# Side chains at an antibody interface with the RimO TRAM domain

The target is the TRAM domain of RimO, the ribosomal protein uS12 methylthiotransferase of Vibrio cholerae serotype O1. The site considered here spans several strands and their neighbouring loops, where acidic side chains lie among aromatic and aliphatic ones.

Target sequence: QKRIGSTMQVLIDEVDEEGAIGRTYADAPEIDGLVYLNGETNLKPGELVNVVIEHADEYDLWGSILH

The binder is an antibody Fv with two chains, VH and VL.

Starting design: VH: QVQLVQSGAEVKKPGASVKVSCKASGYTSTIYYINWMRQAPGQGLEWMGWISLKTGKTTYADKFQGRVTFTLDTSISTAYMELSRLRSDDTAVYYCARSLTPPRGELDYWGQGTLVTVSS VL: DVVMTQSPLSLPVTLGQPASISCRSSQSLLDSYGQSLLHWYLQKPGQSPQLLIYLASRRDSGVPDRFSGSGSGTDFTLKISRVEAEDVGVYYCMQSIDKPLTFGQGTKLEIK

The two are predicted to dock like this:
């Protein structure tokens, strides 16, 4: 919750018709959750993008590309 | 404090259409999807499809393709489901529910339900 | 379509005793991250369904810890360690690995 509004670098793992999924390496990598980028369909696996966090639960983050 | 409030019960004749609204409050992000389900009296739950709040893209279950339309009015935070050419076996309680991510698909908040009765 | 099969369909339980509900899928629900896309809901009498467990084993916020989910792939279990009166209702499992999203038939839990 306190991560909402934060900007993070996210490495993109997958992209499909609904959006992208990635991981942030800036948080403790051994307890990494996923970062979901709903609606971001123009990305490619392997890209490193800046993301603003819009939602979080105990495990994972959701956000959008920051330009 | 997240809340989904649906429009009231409807009684329709076969062949008519019905449009159910689902007004969201307590959140402003567009990362969510609004899903629509129905539950015939005494029966289980049936998924009808979803609409992305971010893109407006719709996905319909094949069974309803061609009869159902999902729309959004973002100015009033409201999603709509319209089902046409109603039949008596469309009698059900219709629910909207929010999901965060389609691949995960869990439905974390549900509207109160809207009874649609189709009878001649 | 992925078929979800629950058992039992009717579950009378004595207050304070454990309860267990099974859900099987016709295909694996594992995603590429090893998560099982299986969720449990409770529909109390006269109410909308409410989320209990997502991703097979994660409790939703506010769900008592007497509820637990387990299983992976195709076989899943919801357990209630000590049934309380407020637990009465119909329990549904739902898969989200493939469209259309599908629910089990429901398990009606009653106090006997």
């Amino acid at each position: 919750q306190k991560r909402i509004g934060s900007t993070m670098q996210v490495l993109i793992d997958e992209v499909d018709e609904e959006g992208a999924i990635g991981r942030t390496y800036a948080d403790a990598p051994e307890i990494d959750g996923l970062v979901y980028l709903n609606g971001e369909t123009n990305l490619k696996p392997g890209e490193l993008v800046n993301v603003v966090i819009e939602h979080a639960d105990e495990y994972d983050l959701w956000g959008s590309i920051l330009h | 404090q997240v809340q989904l409030v649906q429009s009231g019960a409807e009684v329709k004749k076969p062949g008519a259409s019905v449009k159910v609204s689902c007004k969201a409050s307590g959140y402003t992000s567009t990362i969510y999807y609004i899903n629509w389900m129905r539950q015939a009296p005494g029966q289980g739950l049936e998924w009808m499809g979803w609409i992305s709040l971010k893109t407006g893209k719709t996905t319909y279950a094949d069974k309803f393709q061609g009869r159902v339309t999902f729309t959004l009015d973002t100015s009033i935070s409201t999603a709509y489901m319209e089902l046409s050419r109603l039949r008596s076996d469309d009698t059900a309680v219709y629910y909207c529910a929010r999901s965060l991510t389609p691949p995960r698909g869990e439905l974390d908040y549900w509207g109160q339900g809207t009874l649609v009765t189709v009878s001649s | 379509d992925v078929v979800m099969t629950q058992s039992p369909l009717s579950l009378p339980v004595t207050l304070g005793q454990p309860a267990s509900i099974s859900c099987r899928s016709s295909q694996s629900l594992l995603d590429s991250y090893g998560q099982s896309l299986l969720h449990w809901y409770l529909q109390k009498p006269g109410q909308s369904p409410q989320l209990l467990i997502y991703l097979a084993s994660r409790r939703d916020s506010g769900v008592p810890d007497r509820f637990s989910g387990s299983g992976s792939g195709t076989d899943f279990t919801l357990k209630i360690s000590r049934v309380e009166a407020e637990d009465v209702g119909v329990y549904y499992c739902m898969q989200s690995i493939d469209k259309p999203l599908t629910f089990g038939q429901g398990t009606k839990l009653e106090i006997k």

Numbering runs sequentially along each chain and follows no antibody scheme. Every structure and binding effect described here is computed, and nothing has been measured. Each candidate adds one mutation to the running best, which at first is the starting design. That design has no reliably modelled position on the target, so its contacts are unknown.

## Across the VH and VL loops

Would swapping the running best for the VL R58K candidate improve binding to the target?

Prediction: No, a setback. This CDR-L2 mutation keeps the positive charge but trades arginine's flat guanidinium group for a compact amine. Neither version can be placed on the target with confidence, so it is only an inference that shape or hydrogen bonding matters here as well as charge. VL R58 stays.

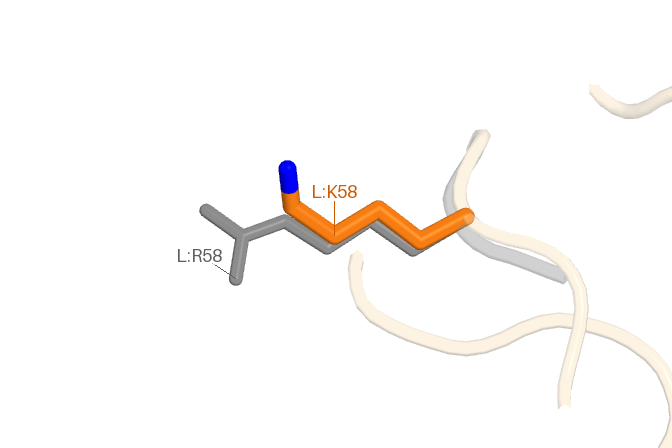
VL R58K is shown with the old binder laid onto the new pose and no target residue near enough to draw; close-ups use gray for the old side chain, orange for the new and blue for target residues. Dashes in these pictures mark polar contacts in a single prediction; the text counts only contacts that most of the models share.

Does VH I31L rate as positive, negative or null for affinity?

Prediction: Negative, most likely. Leucine matches isoleucine in size and hydrophobic character but branches one carbon farther from the CDR-H1 backbone. The binding geometry is uncertain with either residue, leaving the drop unexplained, and the candidate is set aside.

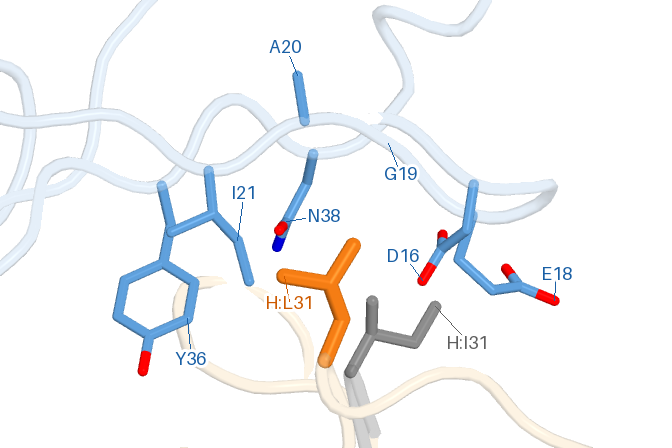
VH I31L is shown near target residues including E18, I21, Y36 and N38, with the old binder laid onto the new pose.

With VH P102K, is binding to the target tightened or loosened?

Prediction: Seemingly neither. The proline in CDR-H3 has no dependable contacts to compare, while the lysine is modelled in a salt bridge with target D16. The new charge pair may be offset by the loss of proline's rigidity. The running best keeps VH P102.

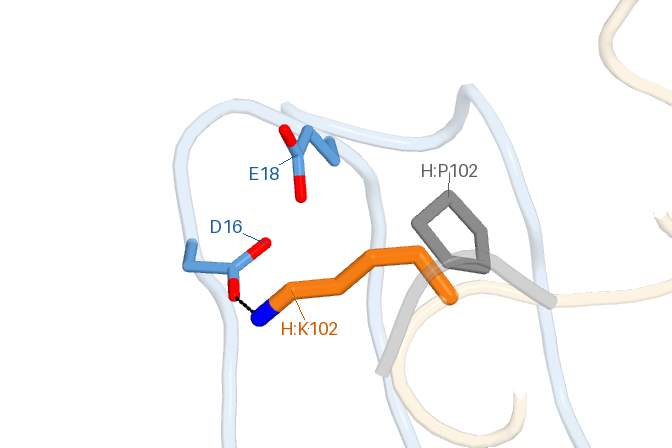
VH P102K is shown with target D16 and E18.

Is VL Y33N an upgrade?

Prediction: No, a downgrade. Asparagine can still form hydrogen bonds from CDR-L1, but it lacks tyrosine's reach and broad ring. Lost packing surface is a plausible cause, though neither model is certain enough to show it. The tyrosine stays.

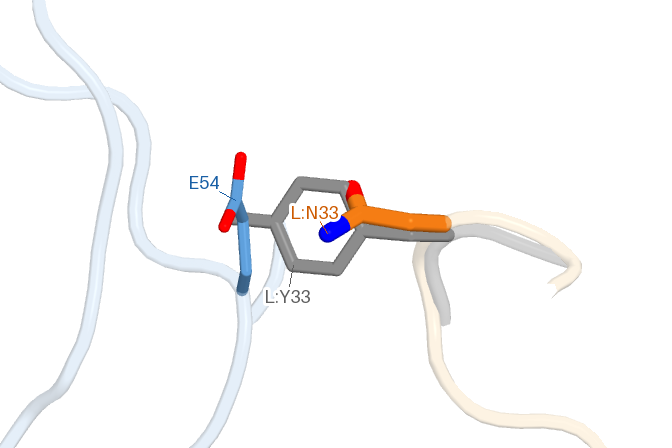
VL Y33N is shown with target E54, the old binder laid onto the new pose.

Would replacing the running best with the VH R104M candidate improve binding?

Prediction: No, a setback. Methionine keeps a long, flexible side chain in CDR-H3 but removes the positive charge. That could be costly against an acidic target, although no contacts can be assigned to either version. The mutation is dropped.

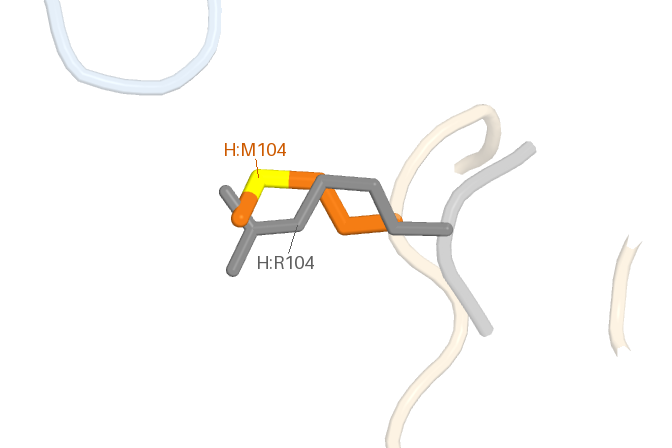
VH R104M is shown with the old binder laid onto the new pose and no target residue in drawing range.

Is VH Y32L positive, negative or null for affinity?

Prediction: Negative, most likely. This CDR-H1 position loses both an aromatic ring and a hydroxyl group. With no trustworthy placement before or after, the models cannot say which matters. VH Y32 is retained.

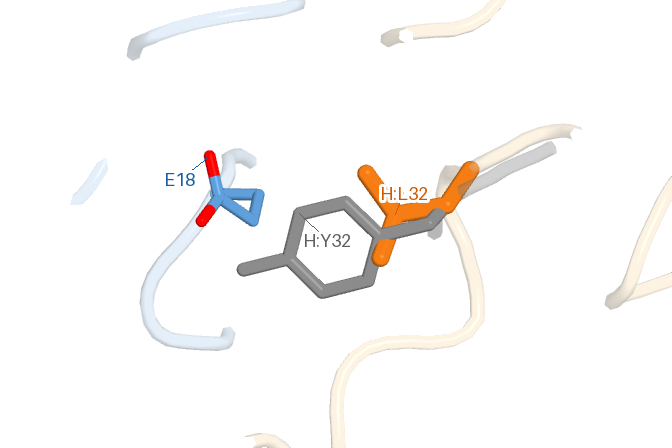
VH Y32L is shown with target E18, the old binder laid onto the new pose.

Does VH K54H tighten or loosen binding?

Prediction: Loosened, by the look of it. Histidine is shorter than lysine and mostly uncharged at neutral pH, so CDR-H2 may lose reach toward acidic target residues. Both complexes are too uncertain to confirm this, and the starting design remains the running best.

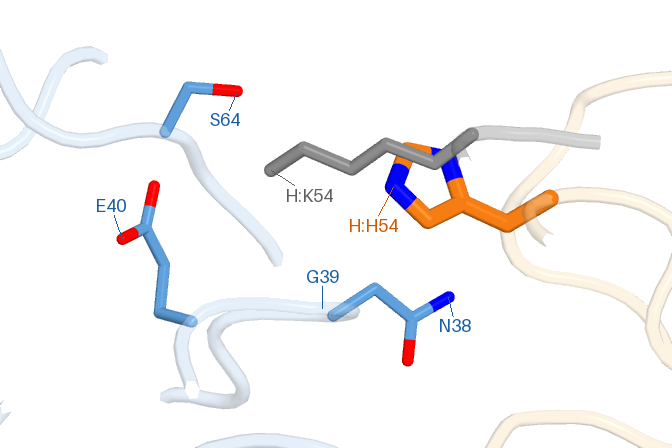
VH K54H is shown with target N38, G39, E40 and S64.

Is VH S29F an upgrade?

Prediction: Yes, a large upgrade. With a bulky aromatic residue replacing the small polar serine in CDR-H1, the Fv now takes a well-defined position on the target. Yet VH F29 makes no consistent target contact in this candidate, so direct contacts do not explain the gain. The ring may support a loop shape that presents its neighbours well. This candidate becomes the running best.

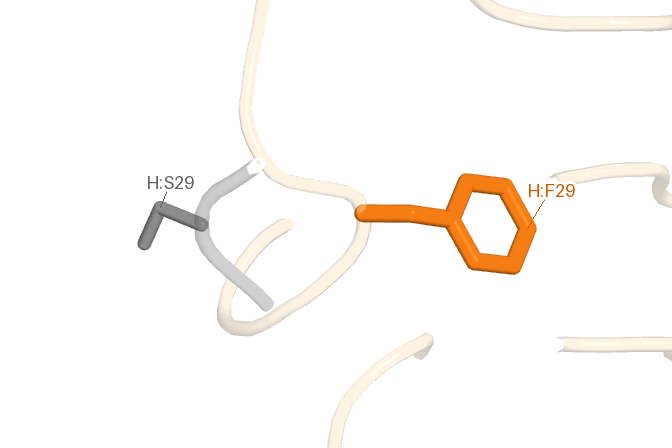
VH S29F is shown with the old binder laid onto the new pose and no target residue close enough to draw.

## CDR-H3 and the target's aromatic patch

Would swapping the running best for the VH R104L candidate improve binding?

Prediction: No, a large setback. In the running best, VH R104 lies against target Y36 and W62 and forms salt bridges with target D57 and D60. Leucine offers a hydrophobic surface but cannot pair with the acids, and the complex loses its defined arrangement. Since methionine also fares worse here, the position appears to need charge as well as packing. The arginine stays.

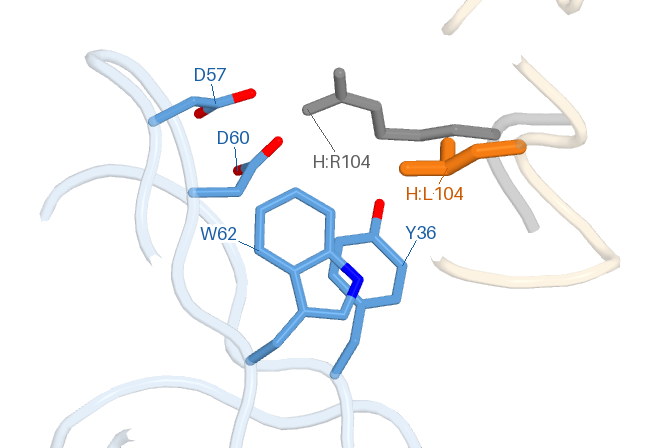
VH R104L is shown with target Y36, D57, D60 and W62.

How does VH T101V rate for affinity: positive, negative or null?

Prediction: Strongly negative, most likely. The threonine rests against target Y36 and W62 while hydrogen bonding to target N38. Valine has nearly the same shape, with a methyl in place of the hydroxyl, yet the Fv can no longer be placed reliably. This points to the hydroxyl and its hydrogen bond as the important feature, and VH T101 is kept.

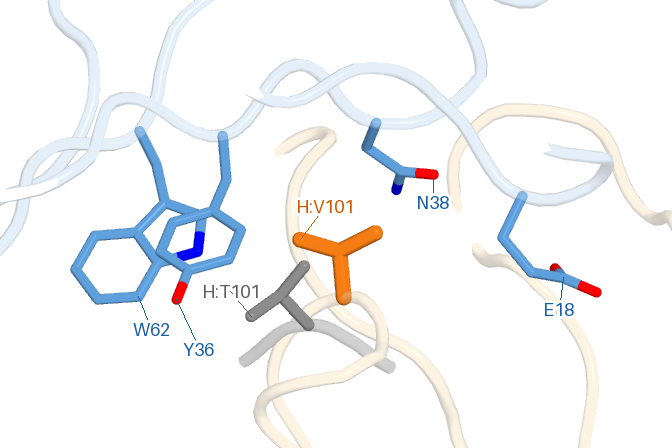
VH T101V is shown with target E18, Y36, N38 and W62.

## CDR-L2 and CDR-H2

With VL D60F, is binding tightened or loosened?

Prediction: Tightened, by the look of it. Neither residue at this CDR-L2 position holds a contact with the target, and elsewhere VH L100 loses its packing against target H55. The contacts therefore do not account for the gain. Removing a negative charge might ease repulsion from the acidic target. VL D60F joins VH S29F in the running best.

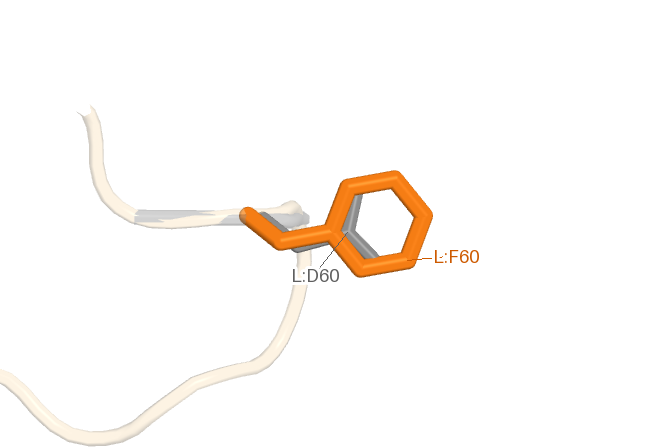
VL D60F is shown with no target residue near enough to draw.

Is VH L53R an upgrade?

Prediction: No, a steep downgrade. Neither leucine nor arginine consistently reaches the target from this CDR-H2 position. Elsewhere, VH Y32 loses its hydrogen bond and packing with target H55, which VH F29 now touches. These shifts do not establish a cause, but a long, charged residue may disturb packing between the binder's own loops. The leucine stays.

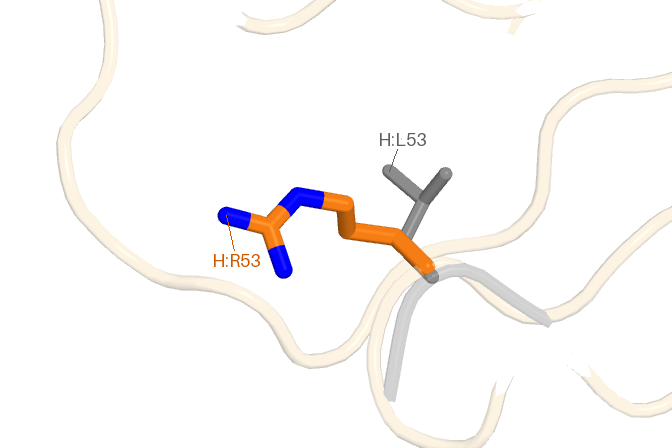
VH L53R is shown with no target residue in drawing range.

## Around the target's glutamates

Would trading the running best for the VH I31N candidate improve binding?

Prediction: Yes, an improvement. The isoleucine in CDR-H1 packs against target E54 and W62. Asparagine gives up that packing for a hydrogen bond to target E54, while the backbone hydrogen bond to target N38 persists. VH F29 also settles against target E54, H55 and W62, as VH Y32 loses its hydrogen bond and packing with H55.

A hydrogen bond donor seems to suit the nearby carboxylate, which leucine could not satisfy either, and the phenylalanine may take over the packing. Because the same VH Y32 contacts vanish with VH L53R, their loss alone is unlikely to explain that setback. VH I31N is carried forward.

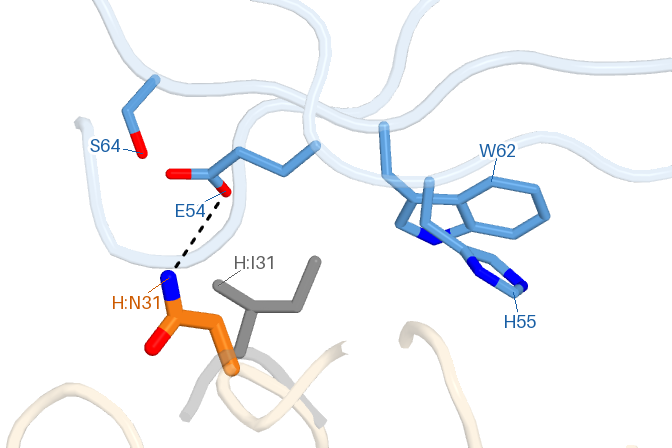
VH I31N is shown with target E54, H55, W62 and S64.

Does VH T59R rate as positive, negative or null for affinity?

Prediction: Strongly negative, most likely. The threonine in CDR-H2 only grazes target E18, and arginine finds no lasting partner on the target. VL K99 gains a salt bridge with target E18, but hydrogen bonds are lost from VH N31 to target E54, VH Y33 to target E18 and VH K54 to target S64. The larger side chain appears to unsettle an existing polar network, so VH T59 stays.

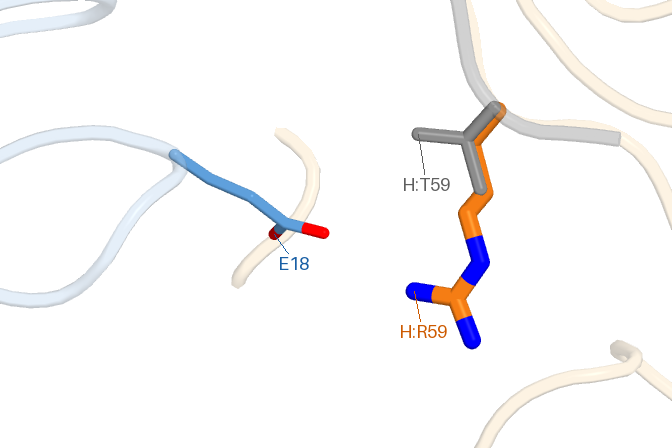
VH T59R is shown with target E18.

With VL S32Y, is binding tightened or loosened?

Prediction: Seemingly neither. The serine in CDR-L1 hydrogen bonds to target E14, whereas tyrosine leans against that residue. Its neighbour VL Y33 meanwhile loses packing with target E14 and R23. The gains and losses may roughly cancel, and the running best keeps the serine.

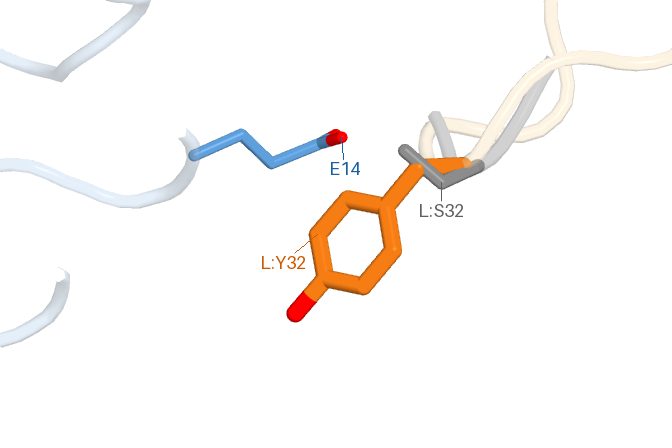
VL S32Y is shown with target E14.

## The whole interface

The best design overall carries VH S29F, VH I31N and VL D60F. It is predicted to bind far better than the starting design, and its interface is modelled with confidence.

Final design: VH: QVQLVQSGAEVKKPGASVKVSCKASGYTFTNYYINWMRQAPGQGLEWMGWISLKTGKTTYADKFQGRVTFTLDTSISTAYMELSRLRSDDTAVYYCARSLTPPRGELDYWGQGTLVTVSS VL: DVVMTQSPLSLPVTLGQPASISCRSSQSLLDSYGQSLLHWYLQKPGQSPQLLIYLASRRFSGVPDRFSGSGSGTDFTLKISRVEAEDVGVYYCMQSIDKPLTFGQGTKLEIK

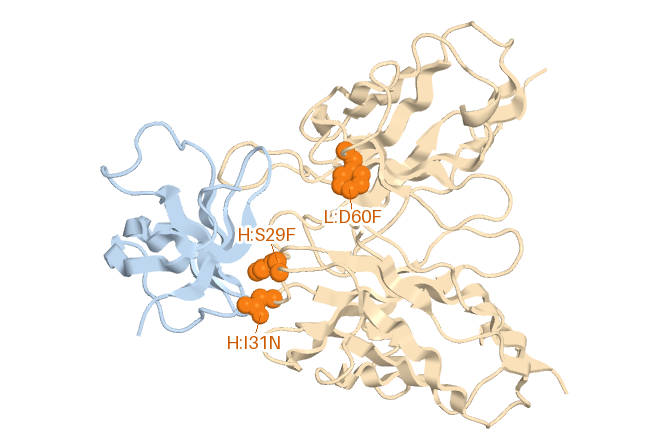
The final complex is shown with the target in pale blue, the binder in pale orange and the side chains that differ from the start as orange spheres.

The predictions favor a CDR-H3 that covers target Y36 and W62 while satisfying the polar groups around them. VH T101 supplies a small side chain with a hydroxyl for target N38, and VH R104 a long, positive one for target D57 and D60. VH L100 and P103 add hydrophobic packing. In CDR-H1, the preference is for an aromatic ring at VH 29 and a hydrogen bond donor at VH 31, facing target E54.

Around this centre, the final model suggests why several starting residues are worth keeping. VH K54 pairs with target E40 and hydrogen bonds to target S64 and the N38 backbone. VL R58 pairs with target D60 while lying against target Y59, a double role that lysine may fill less well. VL Y33 spreads its ring across target D13, E14, I21, R23 and L34. Further salt bridges, untested by mutation, join VH K57 to target E18 and VL K99 to target E17.

The predictions disfavor purely hydrophobic replacements at VH 101 and 104, and the smaller residues tried in place of VH Y32 and VL Y33. They also give no support to adding positive charge merely because the target is acidic: arginine at VH 53 or 59 is costly, and lysine at VH 102 brings no clear gain. They favor charges and hydrogen bond donors that reach a partner while leaving the surrounding network intact.